The target was a DUF2513 domain-containing protein from Sutterella, with this sequence: MVRNWGDVREVLEDIERDRLGEKLKKLDDNLTIASQLPTTDPEAVAAHEAENRYYEHLLMLIEAGLVQGVKVRTKPAPPPWYYDIEYPRLTMEGHDLLAALRSKTVWAAVKEKAFSLSIPITIELIKTVLSSIAKGI

Its site combined an exposed strand, nearby loops and a helical face rich in charged residues. The starting design was a 74-residue minibinder: RFILLMEEGNYSLWAEYDDDTGRYYVKFRYYSDDKRISMQIYEEVTKEEYDDLKKNAKYYFEKFKKEVEEKLKR

Computed backbone of the complex, before any changes:
Amino acid sequence: MVRNWGDVREVLEDIERDRLGEKLKKLDDNLTIASQLPTTDPEAVAAHEAENRYYEHLLMLIEAGLVQGVKVRTKPAPPPWYYDIEYPRLTMEGHDLLAALRSKTVWAAVKEKAFSLSIPITIELIKTVLSSIAKGI
Amino acid sequence: RFILLMEEGNYSLWAEYDDDTGRYYVKFRYYSDDKRISMQIYEEVTKEEYDDLKKNAKYYFEKFKKEVEEKLKR
């Protein structure tokens, strides 16, 4: 899966704003409607891709320790995703990442550092840049 | 493919047939009013159980509702 930082920010914001449950229900409802179509139908394909993109980013954030109160599980048949939520919330690290993604100054520094080192932007790189900025205060 | 069998308040019961794998599932979904809590029962079932779900939806709805309510007590 290719990480999209806009999608990461969307998931983090949905959790910060207490809208994750609403979003997941909306995704489930949209996919339920699309399930009446052939699996090769472009609208069904688009609905499945949107769901997979959101859940894959959510799962990555849970595994990275950025999100609490969410369990994502899979089954062997599409749609593969199901979940339980209990007061979904960001961890300290999740809040820090969201703040970094919202800050033009921090994000510009992250992009410049990644470019100068010829590496992809990672959570570790973002944390390193944030740490450098905090020390310079 | 999903069939909504019964929905009351914040609970819904669905039967699912997956055309690609030929597998049958039951899905029971709960959301709290503020959507900060959601629980799902999502299990593979036999064709016979799938057909029984469709015939006896209210029985399964009340059974799964009780299961979710027990989990919410924790």
């Amino acid at each position: 899966m290719v990480r999209n930082w806009g999608d990461v920010r969307e998931v983090l914001e949905d959790i910060e704003r207490d809208r994750l449950g609403e979003k997941l229900k909306k995704l489930d409802d949209n996919l339920t409607i699309a399930s009446q179509l052939p699996t090769t139908d472009p609208e069904a394909v688009a609905a499945h891709e949107a769901e997979n993109r959101y859940y894959e980013h959510l799962l990555m954030l849970i595994e990275a320790g950025l999100v609490q109160g969410v369990k994502v599980r899979t089954k062997p048949a599409p749609p593969p995703w199901y979940y339980d939520i209990e007061y979904p919330r960001l961890t300290m690290e999740g809040h820090d990442l969201l703040a970094a993604l919202r800050s033009k100054t921090v994000w510009a520094a992250v992009k410049e550092k990644a470019f100068s080192l010829s590496i992809p932007i990672t959570i570790e790189l973002i944390k390193t840049v944030l740490s450098s900025i905090a020390k310079g205060i | 493919r999903f069939i909504l069998l019964m929905e009351e308040g914040n609970y819904s019961l669905w039967a699912e047939y997956d055309d690609d794998t030929g597998r049958y599932y039951v899905k029971f979904r709960y959301y709290s009013d503020d959507k900060r809590i959601s629980m799902q029962i999502y299990e593979e079932v036999t064709k016979e159980e799938y057909d029984d779900l469709k015939k006896n939806a209210k029985y399964y709805f009340e059974k799964f509702k009780k299961e979710v309510e027990e989990k919410l007590k924790r």

The binder's fourth strand and the preceding loop made backbone hydrogen bonds along the target's Asp84 to Tyr87 stretch. Its other strands faced the target's Lys75 and a helix bearing Lys25, Asp28, Asp29 and Thr32. All structures and binding effects described here were computed, and none were measured.

The first step changed binder glutamine 40 to histidine. The glutamine, on the fourth strand, made a backbone hydrogen bond to target Asp84. The substitution pushed predicted binding upward and entered the working design. Histidine kept that bond, lay against target Tyr82 and Tyr83, and hydrogen-bonded to the Tyr83 backbone. Its ring may have suited these aromatic neighbors.

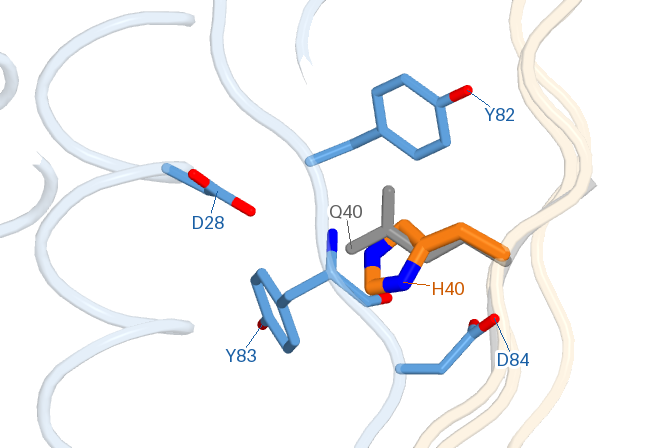
Glutamine 40 (gray) to histidine (orange), with target Asp28, Tyr82, Tyr83 and Asp84 in blue. Throughout, dashed lines are the polar contacts of just the one model drawn; the discussion ignores those that don't recur across predictions.

The second step changed phenylalanine 2 to histidine and isoleucine 37 to tryptophan. The originals touched target Thr32 and Tyr87, respectively. With both substitutions made, the binder was predicted to bind far worse, and they were dropped. No reliable bound arrangement emerged, so neither added polarity nor added bulk could be singled out.

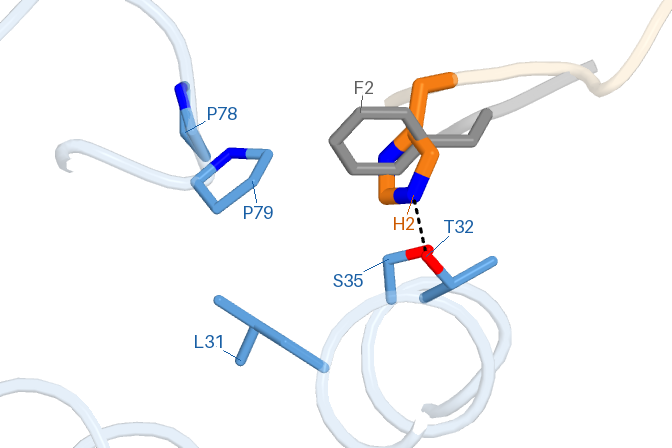
Phenylalanine 2 to histidine, near target Thr32, Ser35 and Pro79.

Next came tyrosine 25 to glutamate and arginine 36 to lysine. The third-strand tyrosine rested on target Lys75, while the loop arginine formed a salt bridge with target Asp18 and contacted Tyr87. With this pair included, the binder was expected to underperform the working design. Glutamate formed a salt bridge with Lys75, and lysine lost the one to Asp18. The new charge pair may have been a poor replacement for aromatic packing.

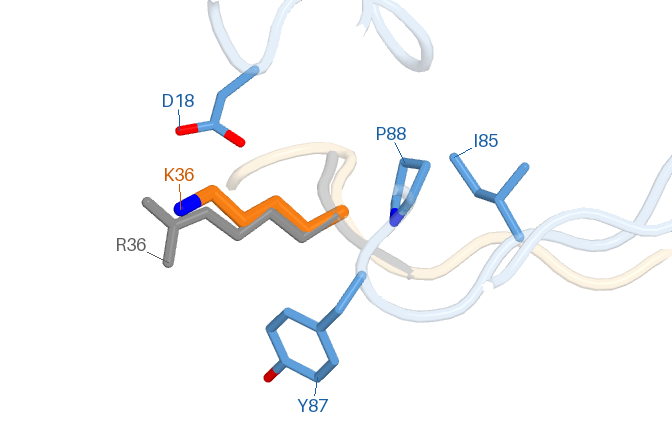
Arginine 36 to lysine, near target Asp18 and Tyr87.

The fourth step changed arginine 36 to tyrosine, beside target Asp18, and tyrosine 42 to methionine, where the ring had touched target Lys75 and Tyr82. Modelled binding went down, and neither was kept. Both replacements retained their packing partners, but the Asp18 salt bridge disappeared. Either substitution could have been responsible.

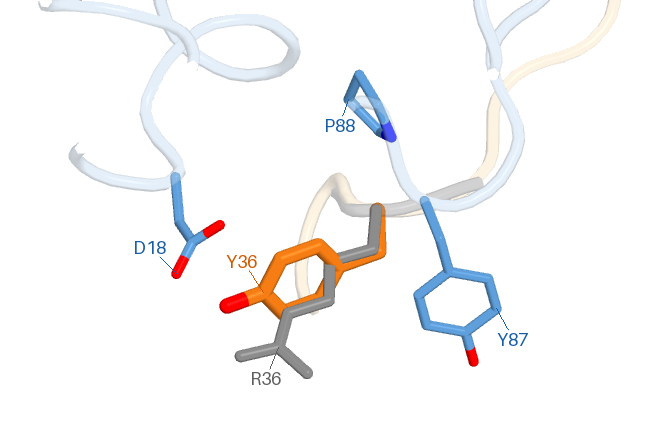
Arginine 36 to tyrosine, with target Asp18, Tyr87 and Pro88.

The fifth step changed only arginine 36 to valine, again replacing the partner of target Asp18. This variant's predicted binding was on par with that of the working design, which kept arginine. Valine lost contact with Asp18 but preserved the packing and backbone hydrogen bond with target Tyr87. The salt bridge thus seemed dispensable, pointing suspicion for the previous two results toward binder positions 25 and 42.

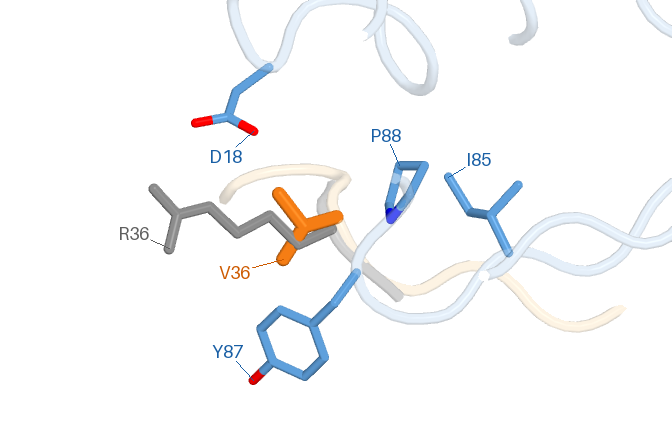
Arginine 36 to valine, near target Asp18 and Tyr87.

The sixth step changed tyrosine 25 to tryptophan and tyrosine 31 to histidine, both on the third strand. The former touched target Lys75; the latter touched target Lys25 and hydrogen-bonded to Tyr83. Together they raised computed binding and were carried forward. Histidine preserved the old contacts, tryptophan added target Pro76, and binder Lys27 and Arg29 gained salt bridges to target Asp28. The larger ring may have seated the sheet better, though neither substitution was tested alone.

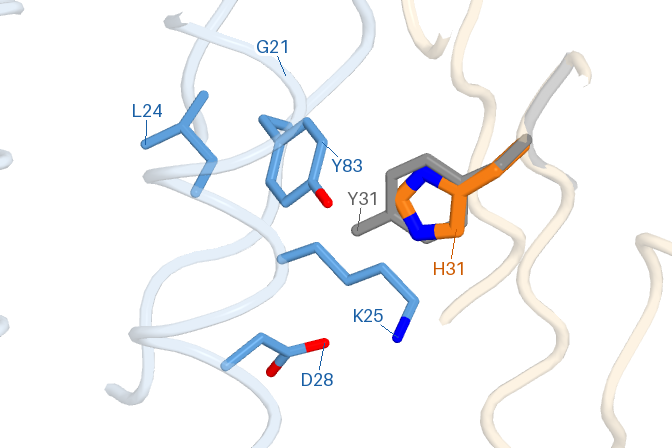
Tyrosine 31 to histidine, with target Lys25, Asp28 and Tyr83.

Then came histidine 40 to aspartate, replacing the ring that lay against target Tyr82 and Tyr83. The binder was predicted to bind far worse, so histidine stayed. The complex could not be modelled with confidence, but a short acidic side chain would plausibly pack poorly and be repelled by target Asp28 and Asp84.

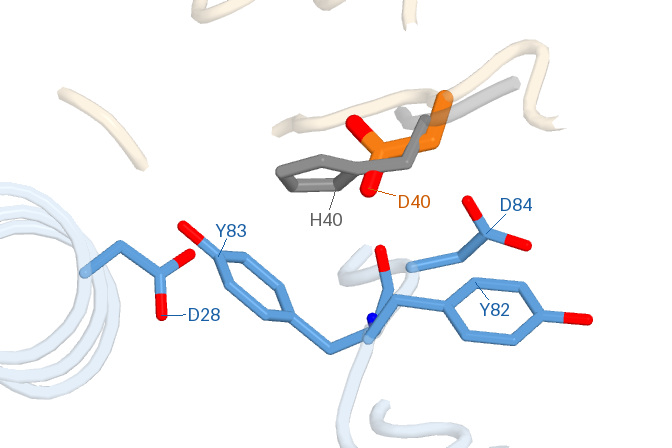
Histidine 40 to aspartate, among target Asp28, Tyr82, Tyr83 and Asp84.

The eighth step changed arginine 29 to tyrosine. This third-strand arginine formed salt bridges with target Asp28 and Asp29, despite the like charge of Lys25 nearby. With tyrosine included, the binder was expected to trail the working design. The ring packed against and hydrogen-bonded to target Tyr83, but the arginine's bridges vanished, as did that of binder Lys27. Leaving the acidic patch unpaired probably outweighed the gain.

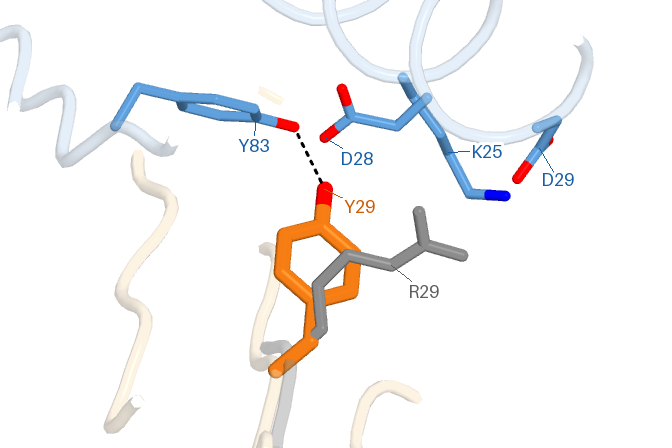
Arginine 29 to tyrosine, with target Asp28, Asp29 and Tyr83.

The ninth step changed methionine 39 to arginine and returned histidine 40 to glutamine. Methionine only grazed target Tyr83 and Asp84, while histidine lay against Tyr82 and Tyr83. Predicted binding fell, and the pair was discarded. Arginine reached target Glu86 and the Ile85 backbone, glutamine kept histidine's contacts, and binder Trp25 lost target Pro76. The contacts offered little explanation, but the first step suggested that losing histidine was costly.

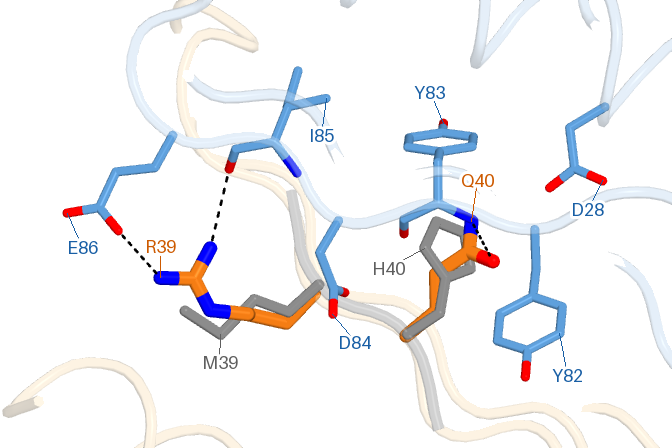
Methionine 39 to arginine and histidine 40 to glutamine, along target Tyr82 to Glu86.

The tenth step changed arginine 1 to glutamate, where the binder's first residue brushed target Ser35 and Gln36. This variant's computed binding was weaker than that of the working design. Glutamate only skimmed Ser35, and binder Lys27 and Arg29 lost their bridges to target Asp28. Reversing the charge may have acted indirectly on the fit against this acidic helix.

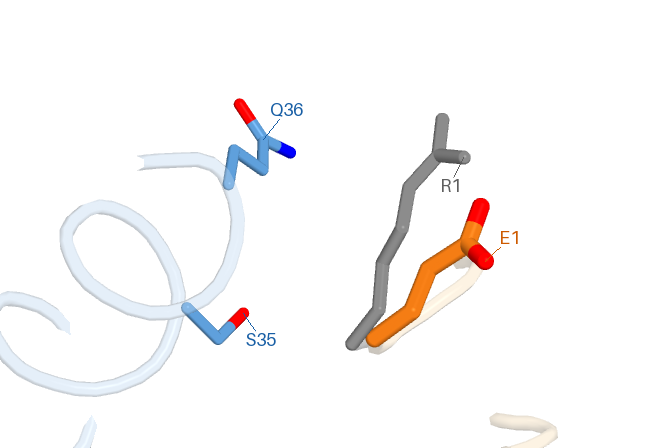
Arginine 1 to glutamate, near target Ser35 and Gln36.

Next came phenylalanine 2 to tyrosine with arginine 74 to histidine. Phenylalanine touched target Thr32 and Ser35 and made a backbone hydrogen bond to Gln36; the terminal arginine scarcely reached target Glu86. The pair pushed predicted binding downward and was dropped. Tyrosine kept the packing without the bond, histidine found no lasting contact, and the bridges to target Asp28 were lost. Any of these losses might have contributed.

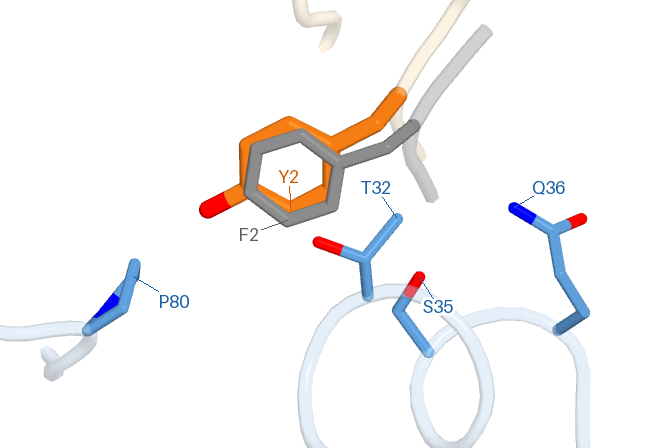
Phenylalanine 2 to tyrosine, with target Thr32, Ser35, Gln36 and Pro80.

The twelfth step changed phenylalanine 2 to tyrosine alone, at the same contact with target Thr32, Ser35 and Gln36. The binder was again predicted to bind worse, so phenylalanine remained. Tyrosine added contact with target Pro79 but lost the Gln36 bond. Its hydroxyl may have shifted the end of the first strand.

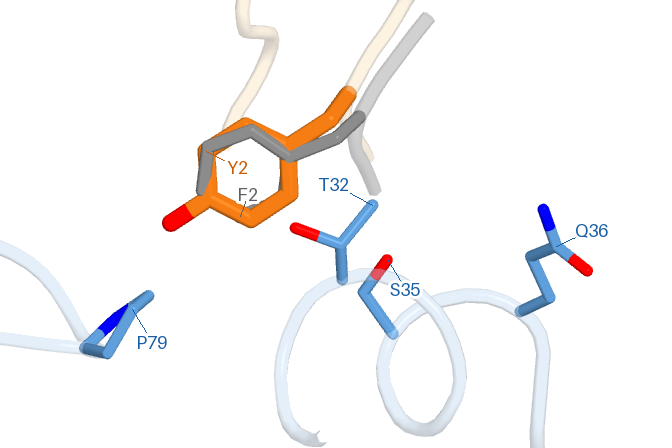
Phenylalanine 2 to tyrosine, with target Thr32, Ser35, Gln36 and Pro79.

The thirteenth step changed isoleucine 37 to arginine and methionine 39 to arginine, both on the fourth strand. Isoleucine rested on target Tyr87, and methionine hardly met Tyr83 and Asp84. With both included, the binder was expected to outbind the working design, and replaced it. Both arginines formed salt bridges with target Glu86. Binder Arg37 also kept the Tyr87 contact, while Arg39 touched target Asp84 and hydrogen-bonded to the Ile85 backbone. Matching this strand's negative charge probably helped, though each arginine's share was unresolved.

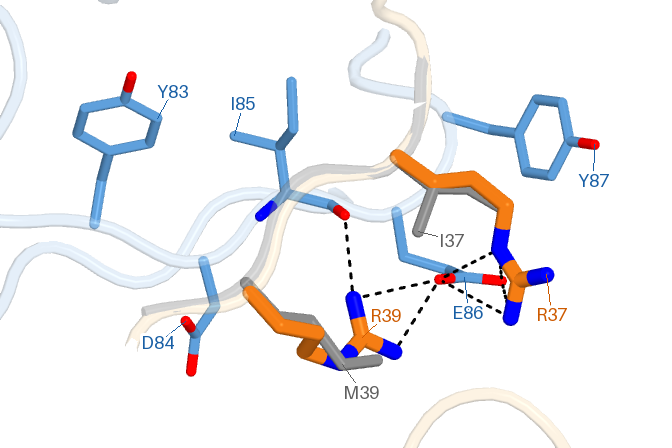
Isoleucine 37 and methionine 39 to arginine, along target Tyr83 to Tyr87.

The fourteenth step changed arginine 29 to tryptophan and arginine 36 to leucine. The former had paired with target Asp28 and Asp29, the latter with Asp18. Modelled binding went down, and both arginines stayed. Tryptophan touched only target Lys25, and leucine kept the packing and backbone bond but no salt bridge. Since valine had been tolerated at binder position 36, position 29 was the likelier cause.

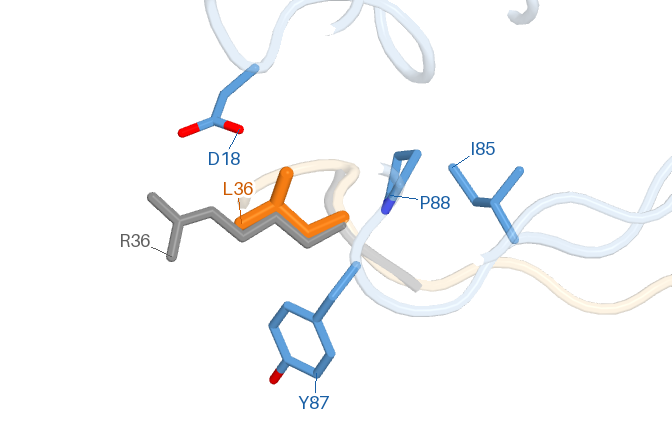
Arginine 36 to leucine, near target Asp18 and Tyr87.

Then came glutamate 16 to valine and lysine 35 to glycine. The second-strand glutamate paired with target Lys75, and the loop lysine lay across target Gly21, Glu22 and Lys25. Predicted binding was about level with that of the working design, which stayed unchanged. Valine touched target Pro78, glycine made little contact, and binder Trp14 gained a hydrogen bond to target Thr32. The lost contacts were perhaps minor, or offset by the new ones.

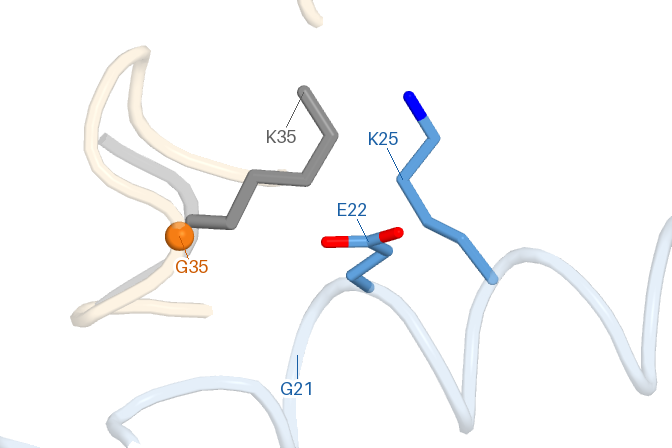
Lysine 35 to glycine, beside target Gly21, Glu22 and Lys25.

The sixteenth step repeated arginine 29 to tyrosine in the updated working design, where arginine still paired with target Asp28 and Asp29. The substitution lowered predicted binding and was discarded. Tyrosine again engaged target Tyr83, while binder Lys27 lost its salt bridge and His31 its hydrogen bond. This supported the inference that the acidic patch favored a positive partner.

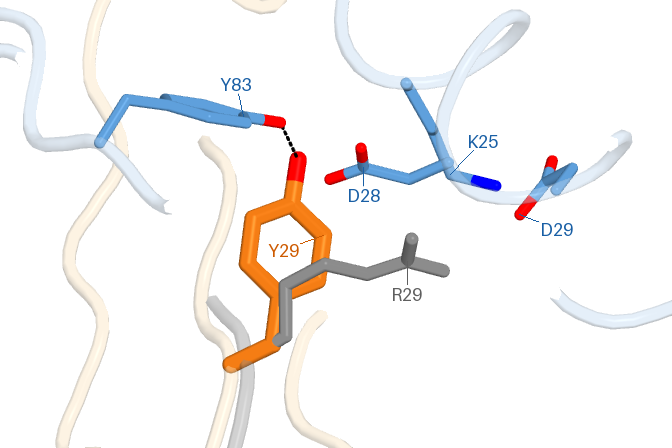
Arginine 29 to tyrosine, with target Lys25, Asp28, Asp29 and Tyr83.

The best design came from the thirteenth step, carrying Trp25, His31, Arg37, Arg39 and His40. It was predicted to bind far better than the start, with a confidently modelled interface: RFILLMEEGNYSLWAEYDDDTGRYWVKFRYHSDDKRRSRHIYEEVTKEEYDDLKKNAKYYFEKFKKEVEEKLKR

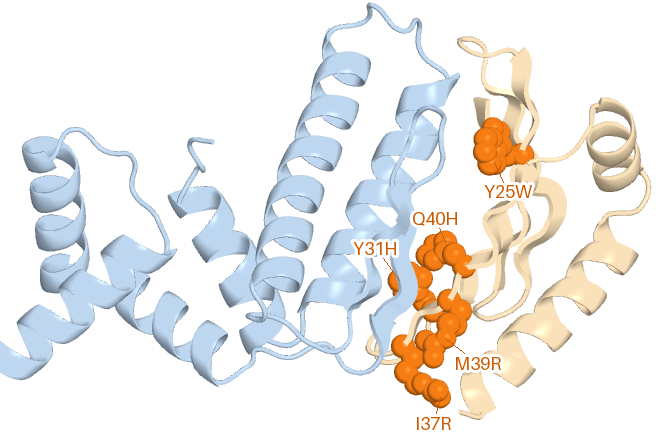
The final complex, with the target pale blue, the binder pale orange and substituted side chains as orange spheres.

Overall, the predictions favored a binder whose backbone, at positions 36, 38 and 40, hydrogen-bonded along the target's exposed strand and adjoining loop. On that framework they favored histidine at 40 against target Tyr82 and Tyr83, arginines at 37 and 39 around target Glu86, and arginine at 29, supported by Lys27, facing target Asp28 and Asp29. Phenylalanine suited position 2 beside target Thr32. Aromatic rings at 25 and 42 against target Lys75, and histidine at 31 beside target Tyr83, also appeared useful, although that evidence came from paired substitutions.

The side chains at binder positions 16, 35 and 36 seemed more negotiable. The predictions argued against acidic residues at 1 or 40, tyrosine at 2, histidine at 2 combined with tryptophan at 37, and trading the positive charge at 29 for an aromatic ring.